# Refining a minibinder against a mycobacterial CAP domain

The starting design is a helical minibinder of 67 residues that sits on a CAP domain-containing protein from Mycobacteriaceae. Every structure here is predicted, and every verdict on binding is computed from those structures rather than measured.

Target sequence: MTARYWAYALPALAVAAGSIAGTPAAGADNKRLNDGVVANVYTMQHQAGCTTDIKINPKLRLAAQWHTDDVMNNRALNGDIGSDGSTVADRARNAGYAGEVAETTAINPALAISGIELINQWYYRPDYHAIMSDCANVDIGVWSANSLDRSVVVAVYGKGDGAPPVQSPQRPFGQPGAGAPG

Starting binder: QSPDAVLHEFLRSLAENGEDYDDYDAVYAKFKRRHPGVKISDRFFEMVYIPFVDLGGSEEFFEIFGQ

Predicted structure:
């Protein structure tokens, strides 16, 4: 048996068609980081005596994705307000989430953000700690993105939603920010 | 002793004794064997296990989540 690398060679990719950021930036590592945020919040809520079972919400994940991509692409941004002037409430509403929301954001000037660094930015910050441990938060969405010198994680927390999915949701005020889902 | 406290003491014993904890199914089976009368949901076990592994069974995990 000759194991030739005939090198698929592929392909031939019709790369031109791929001008939409067609390759997901979020690999298994980003999904693992995002799932770790959900687990951290779940556990902090239980330490606080909450009986909630916080759930991933696709609308909040989309809102988190928009702000993550915005912060990645706009280095002057330092947290809460998007480049389009949007708040987390504006983003969540446009993603179709009807309830009250809050947001935590981590920015690390490196390729990755470790679980320890994320804890240092969120758990030991009193206003973020209060958001993470708030029993009223029943929904969560998390997104993250990386480049060689920047890592961004955004979590959006929601206090309840009854609205149906929005058809073709867009960022508030018309600025593009969506990346591949994680 | 609450089921939460039993789980946290179990995870601490893994770290202190140098036991392997990288395989979720093996660790959960070990927990059930060592604490057969303790009732916790699959979700609760998983949600506590994830940060324990992500923080490498470190003292910081127990300072934050082991209370």
């Amino acid at each position: 048996m000759t194991a030739r690398y005939w090198a698929y060679a592929l392909p031939a990719l019709a790369v031109a068609a791929g001008s939409i950021a067609g390759t997901p930036a979020a690999g298994a590592d980003n999904k693992r980081l995002n799932d770790g945020v959900v687990a951290n919040v779940y556990t902090m809520q239980h330490q606080a005596g909450c009986t909630t079972d916080i759930k991933i919400n696709p609308k909040l994940r989309l809102a988190a994705q928009w702000h993550t991509d915005d912060v990645m692409n706009n280095r002057a941004l330092n947290g809460d307000i998007g480049s389009d002037g949007s708040t987390v409430a504006d983003r969540a509403r446009n993603a179709g989430y009807a309830g009250e929301v809050a947001e935590t954001t981590a920015i690390n000037p490196a390729l990755a953000i470790s679980g320890i660094e994320l804890i240092n930015q969120w758990y030991y910050r009193p206003d973020y700690h209060a958001i993470m441990s708030d029993c009223a938060n029943v929904d969560i969405g998390v997104w993250s993105a990386n480049s060689l010198d920047r890592s961004v994680v955004v979590a959006v927390y929601g206090k309840g939603d009854g609205a149906p999915p929005v058809q073709s949701p867009q960022r508030p005020f018309g600025q593009p920010g969506a990346g591949a889902p994680g | 002793q609450s089921p939460d406290a039993v789980l946290h003491e179990f995870l601490r014993s893994l770290a202190e004794n140098g036991e392997d904890y990288d395989d979720y199914d093996a660790v959960y089976a070990k927990f059930k064997r060592r604490h057969p009368g303790v009732k916790i949901s699959d979700r609760f076990f998983e949600m506590v296990y994830i940060p324990f592994v992500d923080l490498g069974g470190s003292e910081e995990f127990f300072e934050i989540f082991g209370q």

The binder's third helix lies along the target helix bearing A39, Y42 and H46, while its fourth helix and tail reach target I119 and Y123. Below, target residues are marked as such, and all others are the binder's. Each candidate is built from and compared with the parent, the best design so far.

## The third helix and the C-terminal end

The first candidate is M47T+P51Y+I64T. M47 rests on target A39 and Y42, P51 on target A39, and I64 on target I119 and Y123. The predicted binding outlook is strongly negative. No reliable pose emerges. Two hydrophobic side chains shrink while a bulky ring arrives, and their effects cannot be separated.

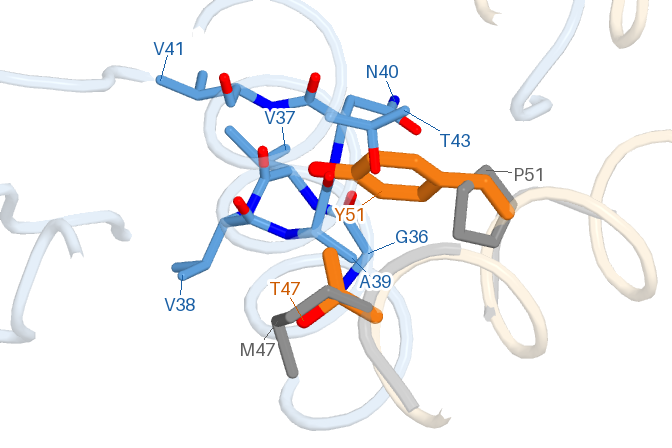
P51Y and M47T overlaid on the parent's pose near target A39, N40 and T43, with old side chains gray, new ones orange and target residues blue. These views use one predicted model apiece and draw its polar contacts as dashes; the text goes by what most predictions agree on, which may be fewer bonds.

I64W changes only the isoleucine lying against target I119 and Y123. Assessed by prediction, the binder underperforms the parent. Its placement becomes uncertain, perhaps because the indole is too large for this spot.

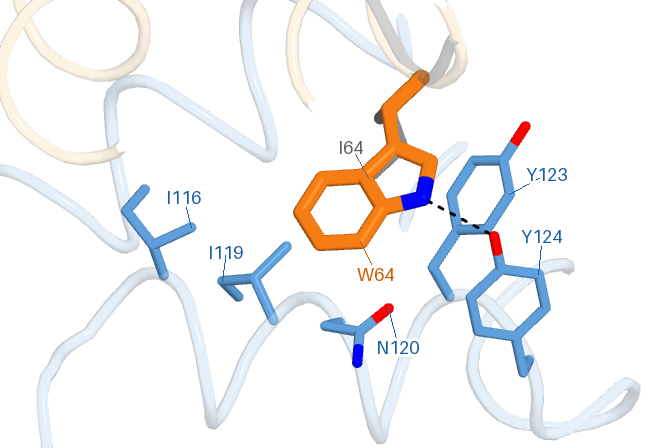
I64W beside target I119, Y123 and Y124.

F65L alters the tail residue that covers target N40, T43, M44 and I119. What this does to predicted binding is reduce it sharply. The model finds no convincing pose. Leucine is still hydrophobic, so the ring's size and flat shape probably matter.

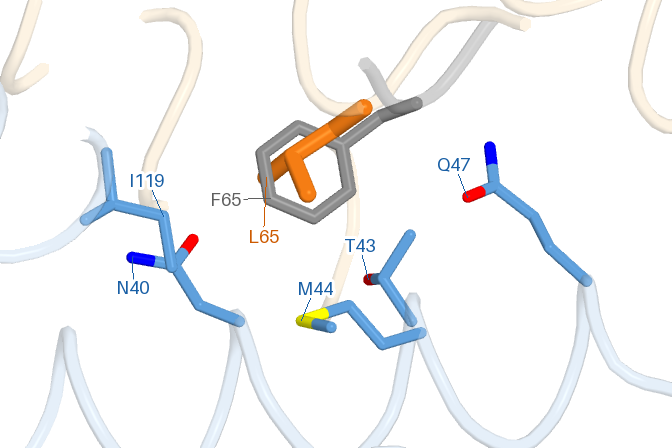
F65L among target N40, T43, M44, Q47 and I119.

R43A+E60M+I64K changes the arginine salt-bridged to target D53, a glutamate grazing target I116, I119, N120 and Y124, and the isoleucine on target I119 and Y123. The computed outlook is very poor, with no dependable pose. Losing the salt bridge and putting a charge on a hydrophobic patch are both plausible causes.

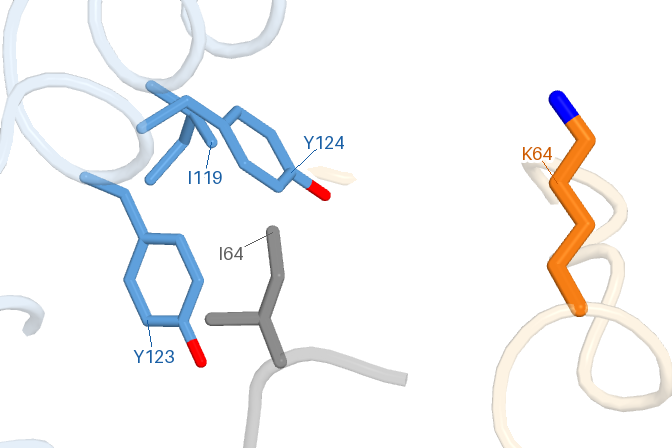
I64K overlaid on the parent's pose near target I119, Y123 and Y124.

## The middle of the interface

M47H+P51N+L55F replaces the two residues contacting target A39 on either side of I50, plus the leucine on target I116. In the model, this binder falls short of the parent. H47 still meets target A39 and Y42, N51 hydrogen-bonds to target T43 and the N40 backbone, and F55 reaches target I116 and I119. One mutation's cost could be masking another's benefit.

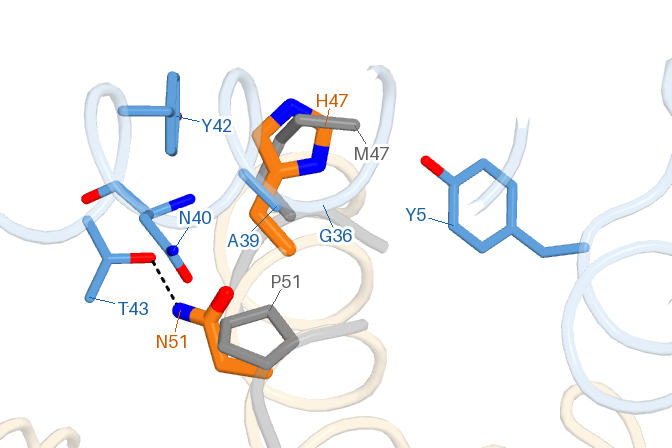
M47H and P51N near target A39, N40, Y42 and T43.

P51S changes just the proline resting on target A39. Its predicted effect on binding is a large improvement. S51 hydrogen-bonds to target N40 and T43 and to the backbone of target A39 and N40. D54 also gains contacts with target G36 and N40, though M47 loses its backbone bond to target T43. A small hydroxyl seems to suit this close, polar spot, and removing proline may relax the helix. P51S becomes the parent.

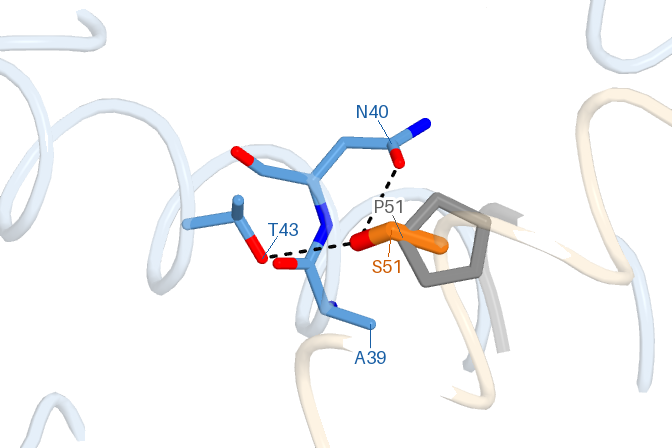
P51S with target A39, N40 and T43.

M47H now appears alone, replacing the methionine on target A39 and Y42. The modelled outlook is strongly unfavorable. Histidine touches the same residues, and D4 gains a hydrogen bond to target H46, so the contacts do not explain the drop. A rigid, polar ring may fit less snugly than flexible methionine.

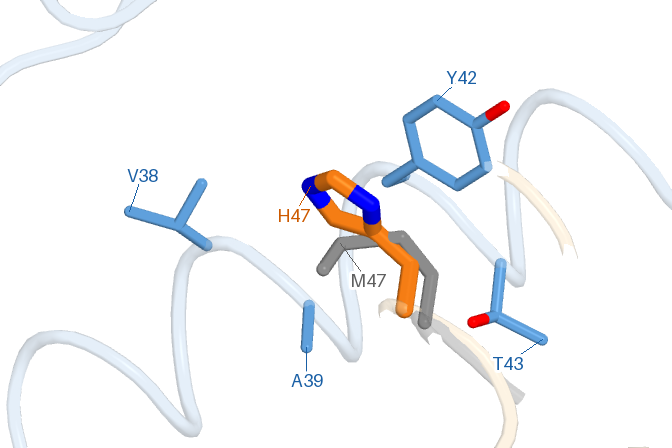
M47H near target V38, A39, Y42 and T43.

R43V+M47V+L55N changes the partner of target D53, the methionine on target A39 and Y42, and the leucine on target G115, I116 and I119. The binder is predicted to trail the parent badly. It has no trustworthy pose, plausibly because contacts weaken at several places at once.

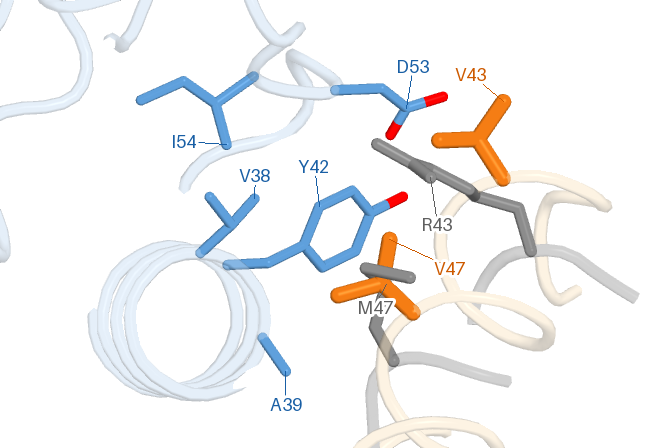
R43V and M47V near target A39, Y42, D53 and I54.

## Around target I116 and Y124, and a binder loop

E63R reverses the charge of a residue with no lasting target contact. What it does to predicted binding is essentially nothing. R63 only brushes target Y124, suggesting that charge matters little here. The parent keeps E63.

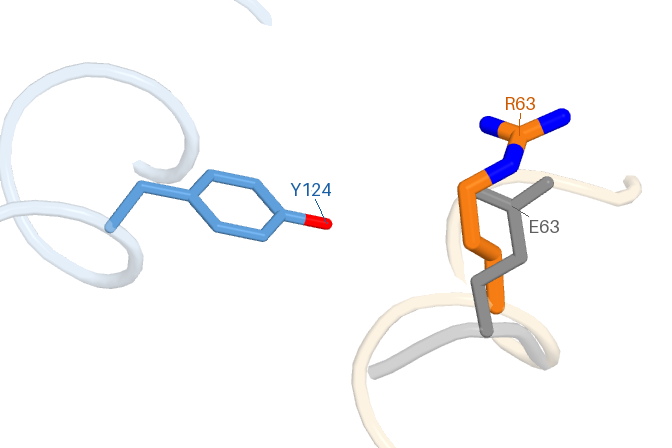
E63R near target Y124.

L55W enlarges the leucine seated on target G115, I116 and I119. The predicted outlook is decidedly negative. W55 hydrogen-bonds to target N40 and lies against target I116, I119 and N120, but the pose shifts, and S51, D54 and I64 each lose a contact. The bulky ring probably displaces its neighbors.

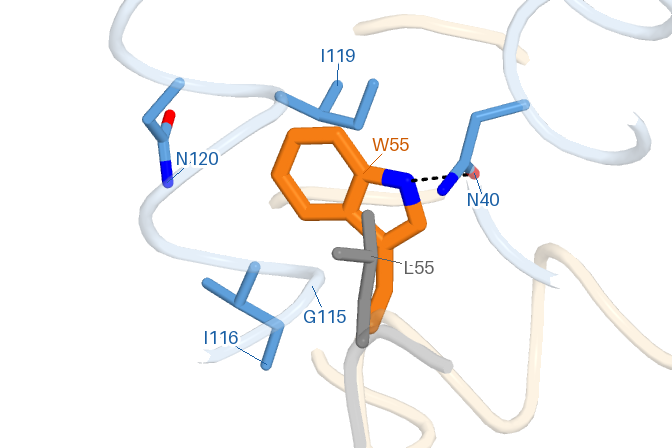
L55W among target N40, G115, I116, I119 and N120.

D23L alters a loop residue that has no regular partner on the target. Assessed in the model, the binder does worse than the parent. L23 finds no stable contact either, yet the pose moves. The contacts offer no explanation, although aspartate may help shape the loop.

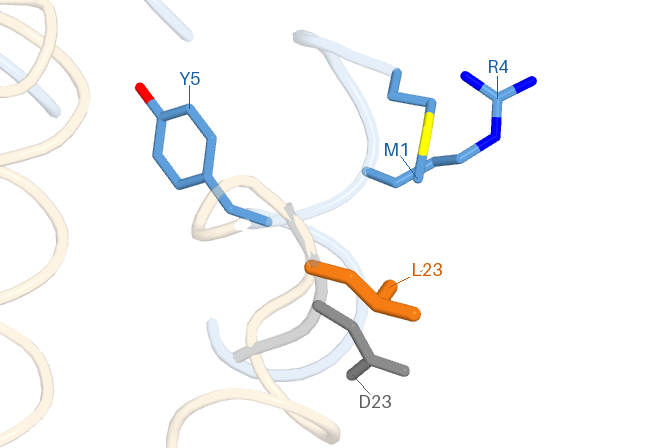
D23L with target M1, R4 and Y5.

E60V replaces a glutamate that now leans on target I116. The variant is expected to improve binding. V60 lightly touches target I116 and I119, and I64 gains a backbone hydrogen bond to target Y123. S51 packs against target A39 and N40, giving up its bonds to the target backbone and target T43. Removing a charge beside hydrophobic residues is the likely benefit. E60V is carried forward.

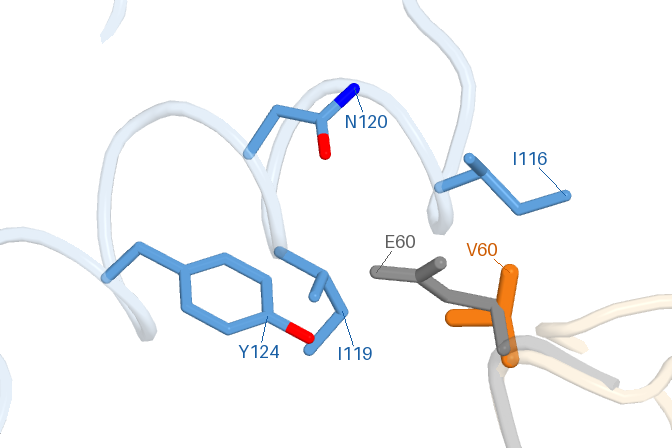
E60V near target I116, I119, N120 and Y124.

## The face around target Y42

M47R puts a charge in place of the methionine on target A39 and Y42. The computed outlook is negative. R47 keeps both contacts and D4 bonds to target H46, but R43 loses its hold on target Y42 and the I54 backbone. As with histidine, a polar group seems less suited to this surface than methionine.

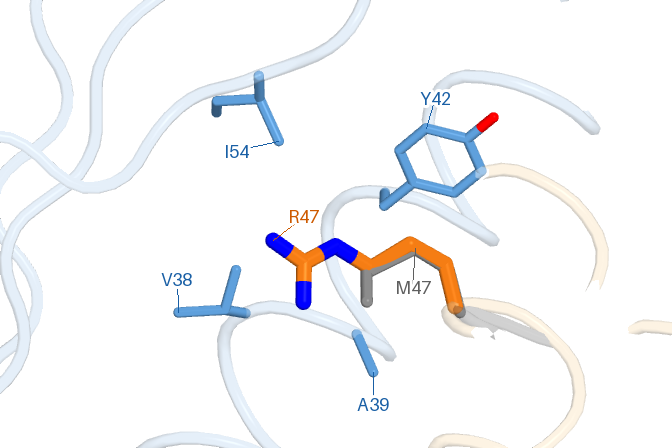
M47R near target V38, A39, Y42 and I54.

H8R+Y28L+F44S combines two positions lacking steady target contacts with the phenylalanine on target Y42 and H46. The binder is predicted to underperform the parent. R8 and L28 remain unengaged, S44 trades ring packing for a hydrogen bond to target Y42, and I64 loses its bond to target Y123.

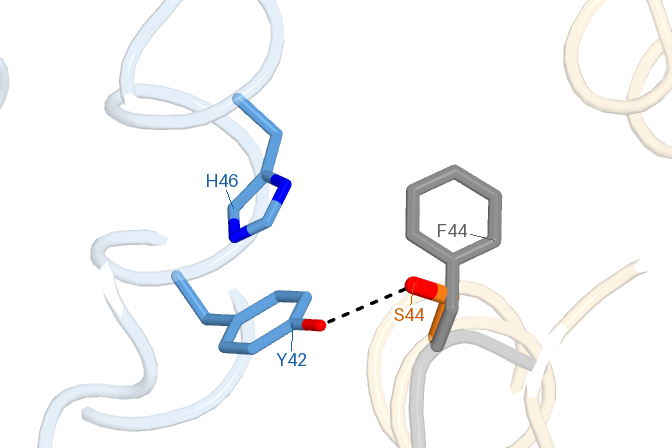
F44S, from the triple mutant, beside target Y42 and H46.

F44S alone removes the same ring from target Y42 and H46. What it does to modelled binding is reduce it. Serine again bonds to target Y42, which apparently cannot replace aromatic packing. This mutation could by itself account for the previous loss.

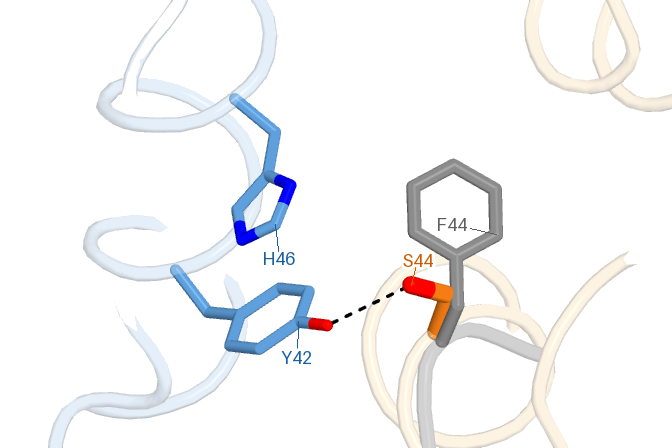
The single mutation F44S beside target Y42 and H46.

## Both ends of the interface

F44Y+L55F+I64L makes conservative swaps at residues touching target Y42 and H46, target G115, I116 and I119, and target Q47, I119 and Y123, respectively. The predicted outlook is strongly negative. Y44 retains its partners, F55 loses target G115, and L64 reaches target Y124 but lacks the backbone hydrogen bonds of I64. S51 and D54 also lose packing. Exact shape seems to matter, though no single mutation can be blamed.

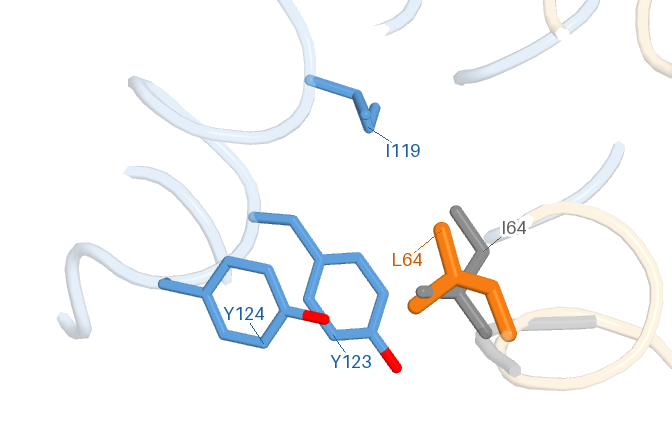
I64L with target I119, Y123 and Y124.

H8R+V60L+G66A changes the valine grazing target I116 and I119 and two residues without persistent contacts. By prediction, the binder outperforms the parent. L60 packs against target I119, N120, Y123 and Y124, A66 skims target Q47, and R8 stays uninvolved. D4 engages target H46 and M47 reaches target V38, while R43, L55 and I64 each shed a contact. Leucine's longer reach is a plausible reason, but it is not isolated. All three mutations are kept.

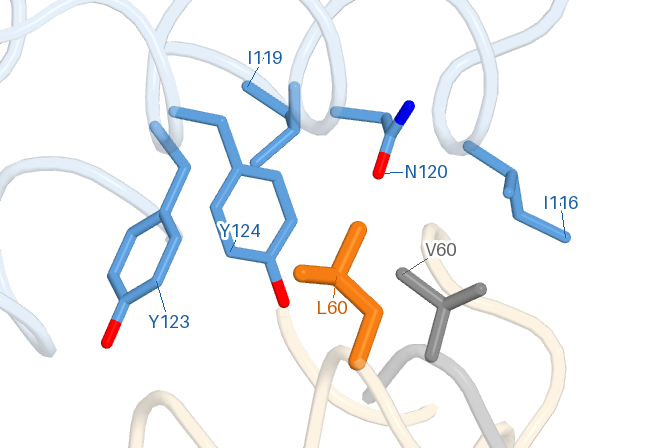
V60L among target I116, I119, N120, Y123 and Y124.

## What this target wants

That last candidate is the best overall. It differs from the start by H8R+P51S+E60L+G66A and is predicted to bind far better, with a confidently modelled interface.

Final binder: QSPDAVLREFLRSLAENGEDYDDYDAVYAKFKRRHPGVKISDRFFEMVYISFVDLGGSELFFEIFAQ

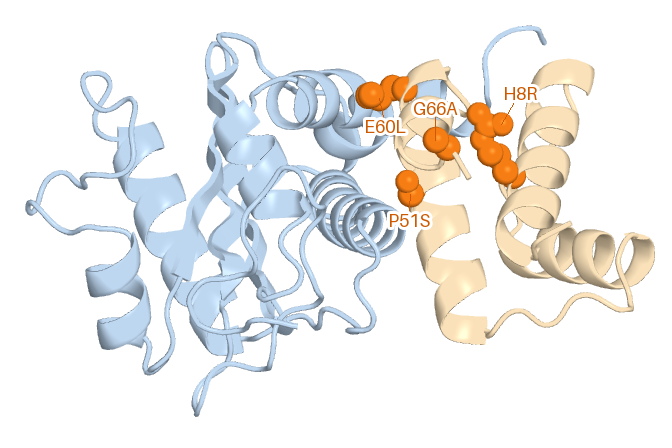
The final complex, with the target pale blue, the binder pale orange and side chains that differ from the start as orange spheres.

Along the target helix bearing A39, the predictions favor an aromatic ring at binder position 44 against target Y42 and H46, and flexible, hydrophobic methionine at 47 over target V38, A39 and Y42. They favor small, polar serine at 51, which joins D54 in hydrogen-bonding to target N40. R43 supplies a salt bridge to target D53, although it is never mutated alone.

Around target I116, I119 and Y123, they favor medium aliphatic side chains: leucine at 55, valine or leucine in place of glutamate at 60, and isoleucine at 64. Phenylalanine is preferred at 65, while 63 tolerates either charge.

The predictions argue against tryptophan at 55 or 64, histidine or arginine at 47, and giving up the rings at 44 or 65. They also favor keeping D23, a reminder that a residue without steady target contacts can still matter.